# Minibinder design against an Actinomycetes nuclear transport factor 2 family protein

The target is a nuclear transport factor 2 family protein from Actinomycetes.

Target sequence: MRRHQGGRIVERLTSTDAELRQLRDRAEIADLCTRYAYALDRKDWVAVAETFLDDAVFEHPGGRLRGAEAIVHRARTALERLDATQHLIGSITVAVDGDSARARCYFHAQHVRAGTPGGDLYTIAGSYADRLVRTTAGWRIAERLQEYSWRSGNRQVVSG

Starting binder: SEEEFLDLSFDVNNEVFSEYADVRDEEFLWEKVKEKYSEYAEITPEQLERLEELVEDYQYFAG

Here is the predicted structure of the unmutated complex.
């Protein structure tokens, strides 16, 4: 550590502030990914929309949704009628570059519809790859790529 | 091109599933997707198989 006035102290404080900002940003982004999962499982569609930019793009297997309103509409149509879902999020990695970031995580989404012929449970496992931007209201998802890795259980839970 | 096929397939899927949002009959929805796609472009047998896979994936939007 250099010991002359002003320059060394300013550089150290700026470096410490940058490190704290990085840690805070990484934590906030991980929390955002988790809040999305809870919002889906609680069917809190306002909270789902709030995780995205208004003009966010969500590319999922089979489609590409443009805008938070379209994302919520698709999620609501798919999930609202189910008795329960549980989206477990894990293996979260985050890379922050100033006011933009990228994140990846796995999800394991259980779906429950009681009384479905063949069984009540259907699981989809996959991943999200996200581009995020800092806004005045916090971090928001700007682009999301969802991919499926495997499925298990009774498909009629979600189709029937 | 592959990009053009995917873009059109995604647009068709979004249109059909939005129009028939309360319909759960998979065979009906698949027929509507094929019908809508053909309004925009001819489809090869290989592309048709891939479109069916995309439709199946669209129906199971996990969130």
């Amino acid at each position: 550590m250099r010991r002359h006035q002003g320059g060394r102290i300013v550089e150290r404080l700026t470096s410490t502030d940058a490190e704290l900002r990085q840690l805070r940003d990484r934590a906030e982004i991980a929390d955002l990914c988790t809040r999305y999962a809870y919002a889906l499982d609680r069917k809190d569609w306002v909270a789902v929309a709030e995780t995205f930019l208004d003009d966010a793009v969500f590319e999922h297997p089979g489609g590409r949704l443009r805008g938070a309103e379209a994302i919520v509409h698709r999620a609501r149509t798919a999930l609202e009628r189910l008795d329960a879902t549980q989206h477990l999020i894990g293996s979260i990695t985050v890379a922050v570059d100033g006011d933009s970031a990228r994140a990846r995580c796995y999800f394991h989404a259980q779906h429950v519809r009681a009384g479905t012929p063949g069984g009540d449970l259907y699981t989809i496992a996959g991943s999200y790859a996200d581009r995020l931007v800092r806004t005045t209201a916090g971090w928001r998802i700007a682009e999301r790529l969802q991919e499926y890795s495997w499925r298990s259980g009774n498909r009629q839970v979600v189709s029937g | 091109s592959e990009e053009e096929f995917l873009d059109l397939s995604f647009d068709v899927n979004n249109e059909v599933f939005s129009e028939y949002a309360d319909v759960r009959d998979e065979e009906f929805l698949w027929e509507k997707v094929k019908e809508k796609y053909s309004e925009y472009a001819e489809i090869t047998p290989e592309q048709l198989e891939r479109l069916e896979e995309l439709v199946e994936d669209y129906q199971y939007f996990a969130g």

All structures and binding effects described here are computed, and none has been measured.

## The C-terminal tail and its neighbors

Round 1 introduces A21P/F61W, and predicted binding is improved. In the binder's tail, F61 lies against target F58, H60, L65, R74, A75 and A78. Tryptophan keeps these contacts except A78 and adds a hydrogen bond to target Q146, though binder Y60 loses its backbone bond to target Y148. Loop position 21 only grazes target T77 before and after. An indole that both fills space and donates a hydrogen bond is the likelier source of the gain, but neither mutation is tested alone. Both enter the working design.

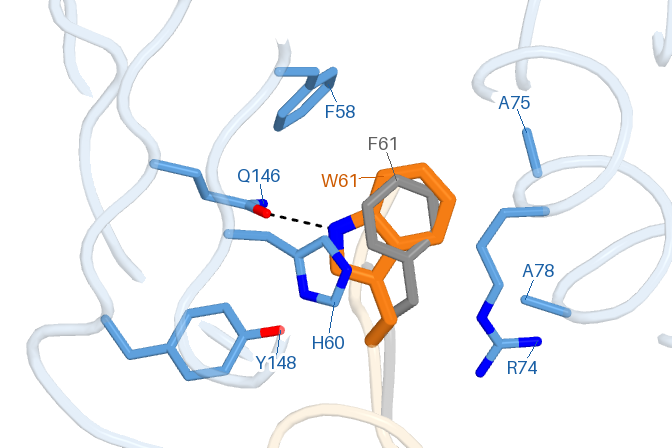
F61W beside target F58, H60, R74 and Q146, with the old side chain in gray, the new one in orange and target residues in blue. In every panel, a dashed line is a polar contact in that particular model; the description keeps to bonds found in a majority of the models.

Round 2, Q59L in helix 3, is predicted to be severely damaging. The glutamine only brushes target R74 and S159, while the leucine's backbone hydrogen-bonds to R74. In helix 1, however, binder D7 loses its salt bridge to target R64, and binder F10 loses target E59 and G62. These distant losses may outweigh the local gain, and Q59 stays.

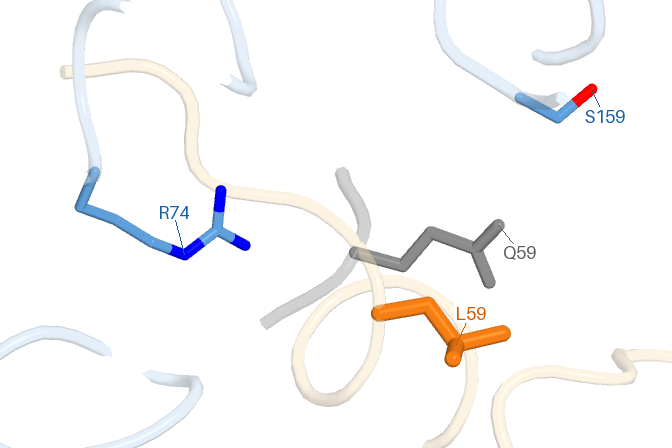
Q59L with target R74 and S159.

With D57E/A62P in round 3, predicted binding is reduced. Glutamate 57 keeps the helix 3 salt bridge to target R151 but leaves Y148. In the tail, A62 nestles against target F107, I124 and Y148 and makes backbone hydrogen bonds to H87 and Y148. Proline, which has no amide hydrogen and restricts the backbone, loses those bonds and rests on target H111, I124 and V158. Binder E26 and Y60 also let go of target R155. The proline is a plausible cause, though it is not isolated.

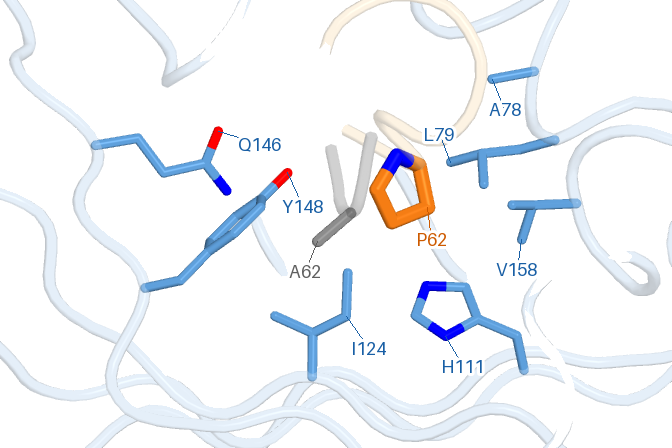
A62P among target H111, I124, Y148 and V158.

Round 4 gives D7Q/W61Y, which is expected to be a weaker binder. Glutamine 7 trades the salt bridge with target R64 for hydrogen bonds to R64 and R66, while binder E3 picks up a bridge to R64. Tyrosine 61 touches target A78 but gives up L65 and the bond to Q146. The loss fits a preference for tryptophan, although D7Q may contribute.

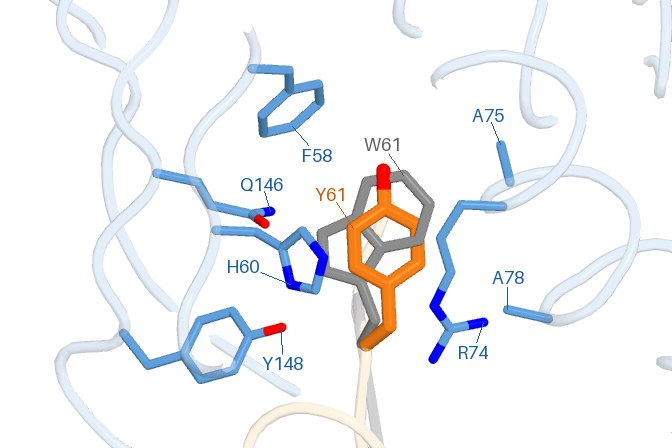
W61Y among target F58, H60, A78 and Q146.

In round 5, W61L/A62M sharply reduces predicted binding. Leucine 61 leaves the tryptophan's pocket and only skims target I124, Q146 and Y148. Methionine 62 moves in against target F58, H60, L65 and R74, without the alanine's backbone bonds. The tail appears to slip out of register when its large-then-small pattern is disturbed.

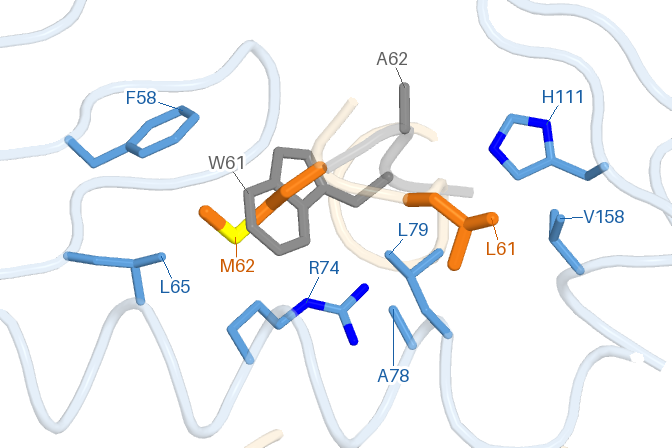
W61L/A62M near target F58, L65 and R74.

## The tail and helix 2

Round 6, E26D/A62Y, is expected to be a much weaker binder. In helix 2, E26 forms a salt bridge with target R155 and hydrogen bonds with Q156 and S159; the shorter aspartate hardly reaches S159. Tyrosine 62 keeps the backbone bond to target H87 but loses F107 and Y148, lying against H111, I124 and V158. Either mutation could account for the drop.

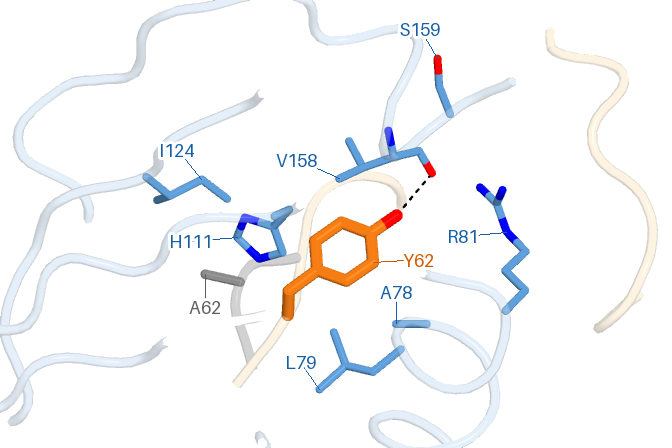
A62Y beside target H111, I124 and V158.

E26Q alone, in round 7, is predicted to be highly damaging. Glutamine has glutamate's length without its charge, and no reliable binding arrangement emerges, so its contacts cannot be read. Together with the aspartate variant, this suggests that pairing with target R155 takes both charge and reach.

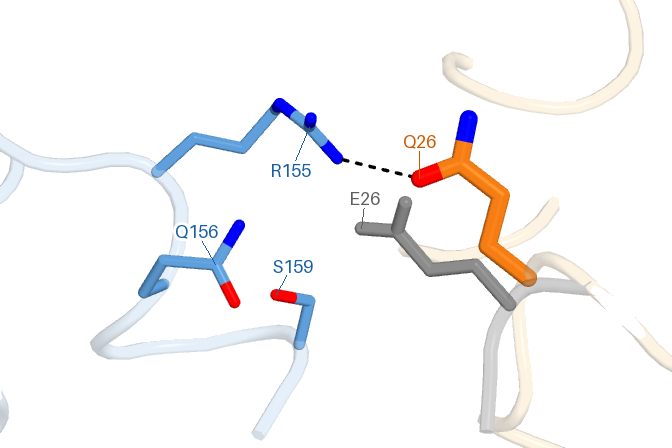
E26Q with target R155, Q156 and S159.

## Helix 1 and the following loop

Round 8 brings S9A/S18N, and predicted binding is improved. Neither helix 1 serine has a lasting contact with the target. Alanine 9 has none either, and asparagine 18 just brushes target H73. Elsewhere, binder Q59 gains a backbone hydrogen bond to target R74, while binder Y60 loses a bond to R155. Alanine may steady the helix, but the contacts do not clearly explain the gain or assign it to one mutation. Both join the working design.

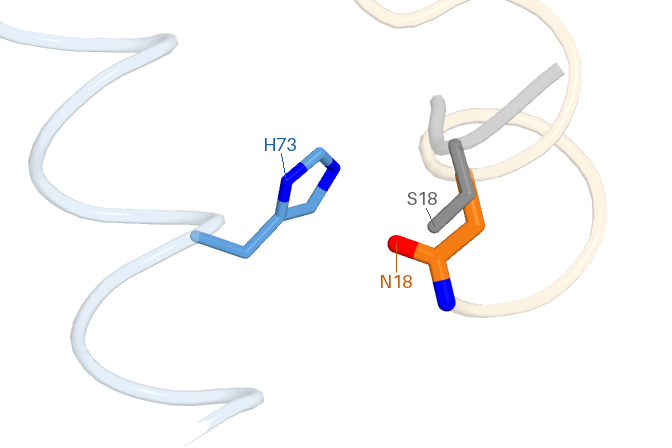
S18N near target H73.

Predicted binding falls steeply with F10M/R24F in round 9. The ring of F10 covers target E59, G62, G63 and R64, where the glycines leave backbone accessible to a flat side chain. Loop residue R24 hydrogen-bonds to the backbone of target T77 and touches S159, despite lying near the like-charged R81. Neither replacement holds a stable contact, so the cost cannot be divided between them.

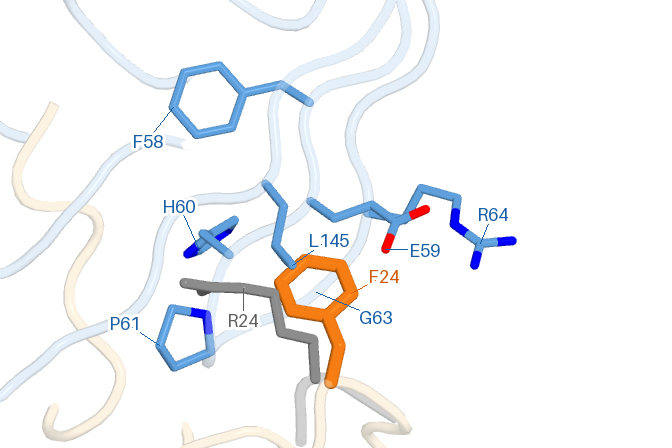
R24F, with the old binder laid onto the new pose, shown with target F58, E59, H60, P61 and R64.

## Tail position 62

Round 10 tests A62Y by itself, and predicted binding is greatly reduced. Tyrosine reaches target A78, L79, H111 and V158 and hydrogen-bonds to the V158 backbone. It gives up the alanine's fit against target F107, I124 and Y148 and its backbone bonds to H111 and Y148. Binder G63 also loses its bond to target Q146. The ring seems to find room only by unseating the tail, so this mutation could have been enough to cause the drop in round 6.

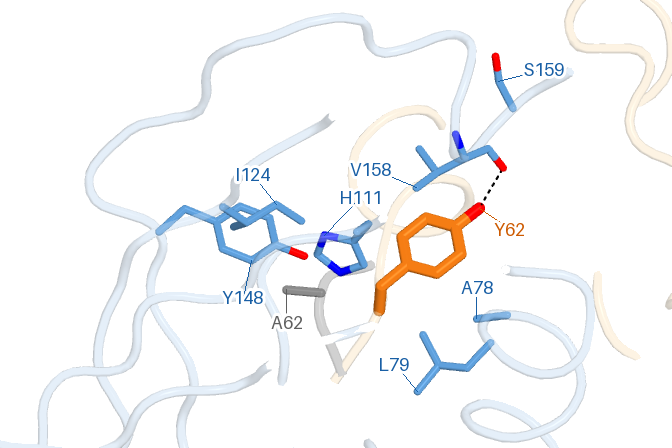
A62Y among target A78, L79, H111, Y148 and V158.

A62Q, in round 11, is predicted to be damaging, though less so than tyrosine. Glutamine likewise extends to target A78, L79, H111 and V158, and it retains I124. Backbone bonds to target H111 and Y148 again disappear, as does the bond from binder G63 to target Q146. Every replacement tried here is larger than alanine, which suggests that the tail seats best with a small residue.

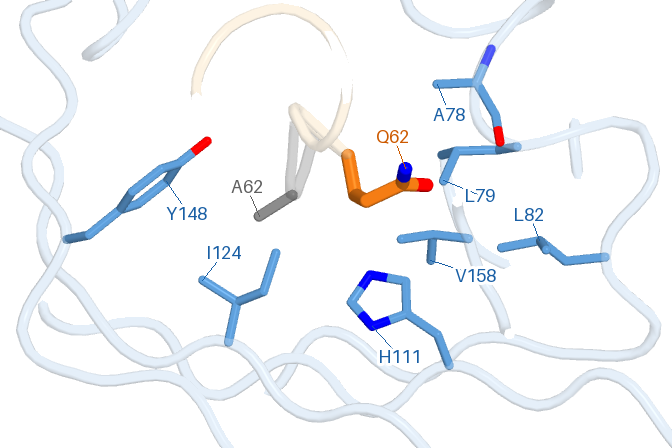
A62Q among target L79, H111, I124 and Y148.

## The loop and the contacts of helices 1 and 3

Round 12, D22H, leaves predicted binding essentially unchanged. Neither side chain at this loop position engages the target consistently, which probably explains why removing the charge matters little. The working design keeps D22.

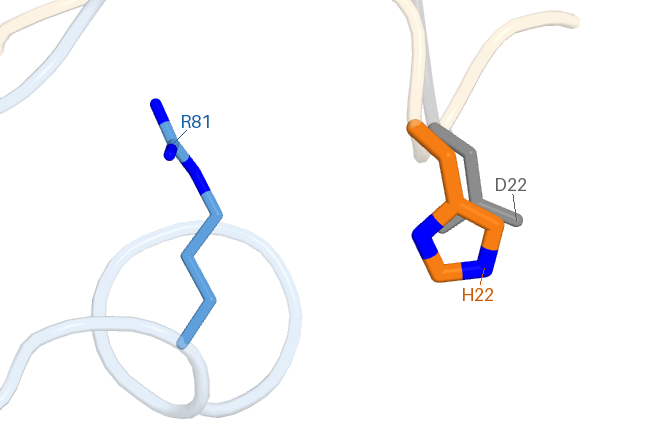
D22H near target R81.

The F10V/Y58F variant of round 13 is expected to be a far weaker binder. Y58 in helix 3 lies along target H60, G62, G63 and R74, with a backbone bond to R74, and shares the glycine stretch with binder F10. The mutations remove the ring at 10 and the hydroxyl at 58, and the binder finds no dependable placement. Both variants lacking F10 fare badly, but each carries a second mutation.

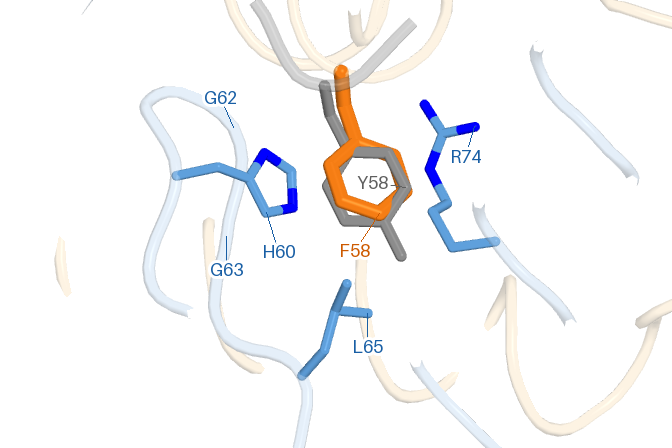
Y58F with target H60, G62, G63 and R74.

Round 14, N13D/Y58R, is also predicted to be severely damaging. N13 in helix 1 hydrogen-bonds to the backbone of target G62, and aspartate lacks its donor group. Arginine 58 replaces an aromatic ring with a positive charge where target R74 could repel it. The modelled complex is too uncertain to check either explanation.

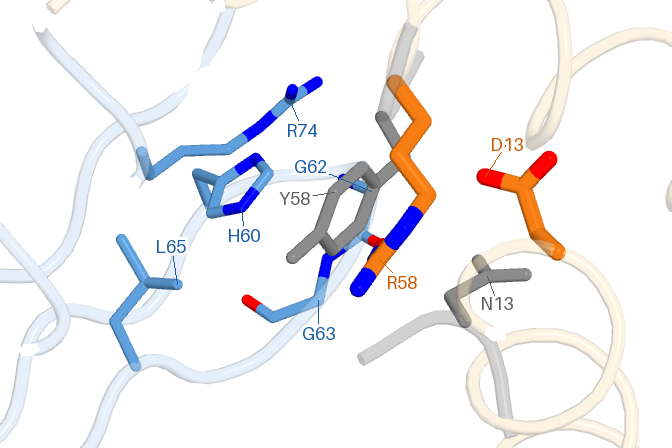
N13D/Y58R with target H60, G62, G63 and R74.

Q59L returns in round 15 and is predicted to be advantageous. Glutamine and leucine both make the backbone bond to target R74, and the only loss is the side-chain contact of binder A62 with target Y148. The helix 1 contacts lost in round 2 survive, on a working design that now includes S9A/S18N. Leucine may favor the helix, but the contacts do not explain the gain. The reversal warns that a mutation's predicted effect can depend on its background. L59 is carried forward.

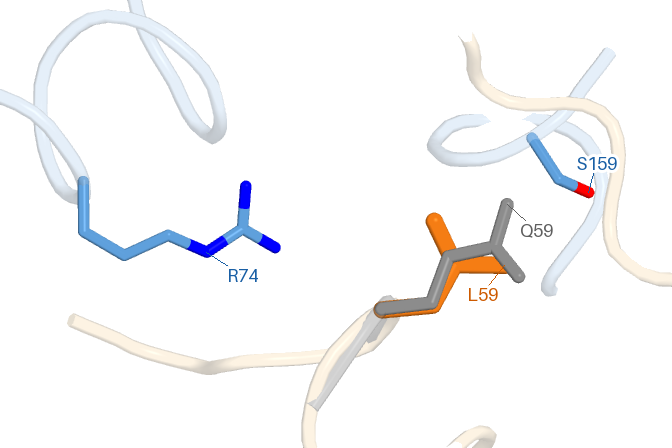
Q59L beside target R74 and S159.

Round 16 makes N18H/R24I, and predicted binding is reduced. Histidine 18 sits more fully against target H73 than asparagine does. Isoleucine 24 keeps contact with target R81 and S159 while removing the like-charge pairing with R81. Both changes look favorable locally, so the contacts leave this result unexplained.

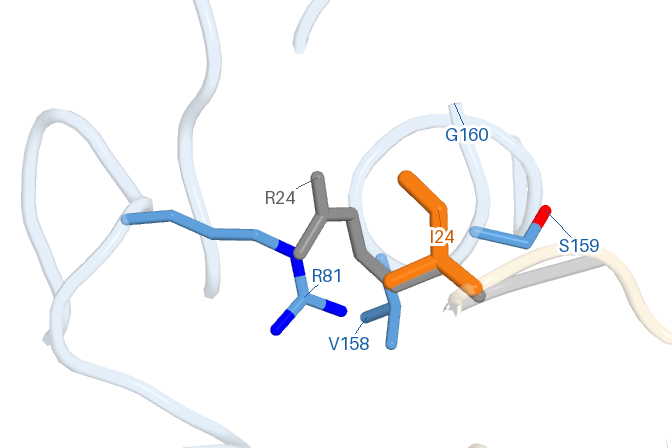
R24I beside target R81 and S159.

## The C-terminus and the helix edges

G63M, in round 17, is expected to give a much weaker binder. The terminal glycine makes backbone bonds to target Y128 and Q146. Methionine exchanges the Q146 bond for one to Y36 and pushes against target L40, F58, A75 and L79. Meanwhile binder D57 loses target Y148, and binder Y60 loses target Y122 and its bond to S159. As at position 62, added bulk seems to gain hydrophobic contact at the expense of the tail's fit.

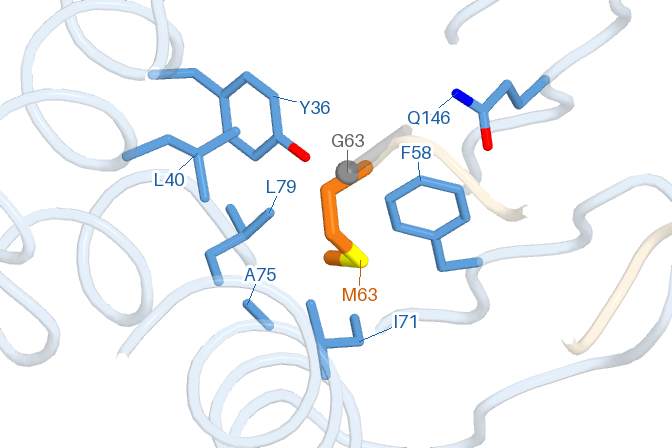
G63M among target Y36, L40, F58, L79 and Q146.

In round 18, F17Y strongly reduces predicted binding. This helix 1 phenylalanine only grazes target R74, and tyrosine makes no persistent contact. The hydroxyl might disturb the binder's own packing, but the interface contacts do not account for so large a loss.

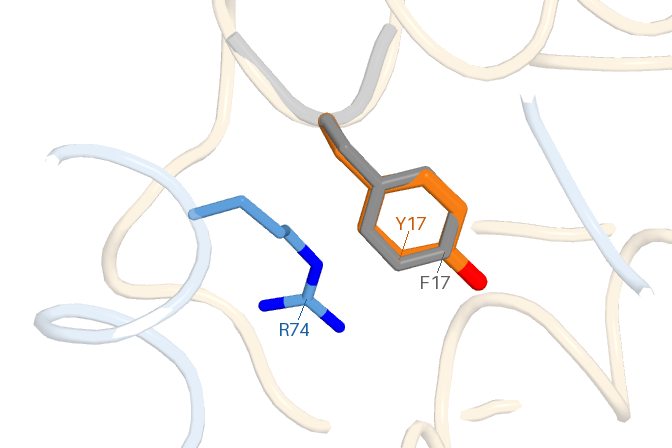
F17Y near target R74.

L54I in round 19 is predicted to be tolerated, with no clear gain or loss. Both helix 3 side chains rest on target G62, consistent with a site that accepts either hydrophobic shape. Binder R24 and Y60 gain hydrogen bonds to target T77 and R151 without an evident benefit, and L54 stays.

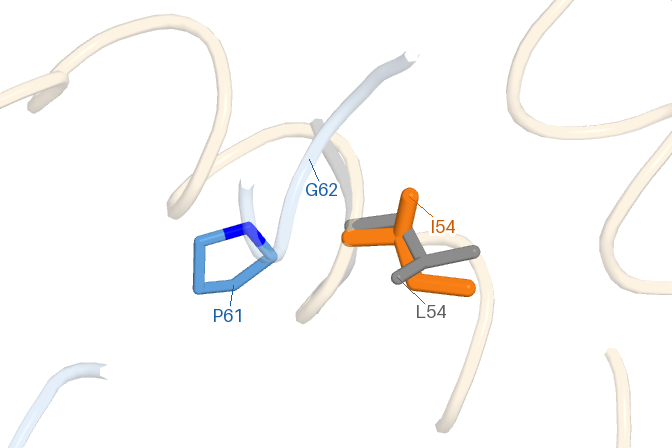
L54I beside target P61 and G62.

## The resulting design

The best design is the one from round 15, carrying S9A/S18N/A21P/Q59L/F61W. It is expected to be a much stronger binder than the starting sequence, and its interface is modelled with confidence.

Final binder: SEEEFLDLAFDVNNEVFNEYPDVRDEEFLWEKVKEKYSEYAEITPEQLERLEELVEDYLYWAG

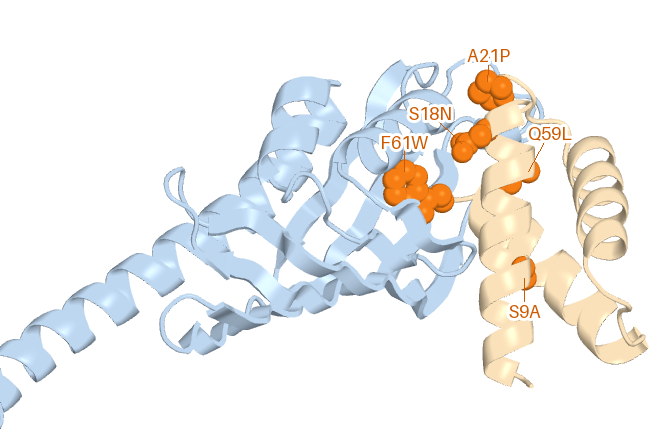
The whole final complex, with the target in pale blue, the binder in pale orange and side chains that differ from the start as orange spheres.

## What this target wants from a binder

The predictions favor a tail with a large aromatic residue followed by two small ones. Binder W61 fills the pocket lined by target F58, H60, L65, R74 and A75 and hydrogen-bonds to Q146. Binder A62 and G63 leave the backbone free to bond with target H87, Y148, Y128 and Q146. Larger residues at 62 or 63 are disfavored even when they reach new hydrophobic surface.

Outside the pocket, the predictions favor glutamate at binder position 26, facing target R155, and keeping binder F10 and Y58 over target G62 and G63, although those aromatics are changed only in paired mutations. Binder D7 and D57 pair with target R64 and R151, binder N13 and N14 bond to target backbone, and binder Y60 lies against target Y122, R155, V158 and S159. These supporting contacts seem worth preserving, though none is tested alone.

Binder positions 22 and 54 accept the substitutions tried, while leucine at 59 is favored only with S9A/S18N present. Sparse target contact does not make a position safe to change, as F17Y shows. Above all, the predictions argue against neutralizing E26 or crowding the end of the tail.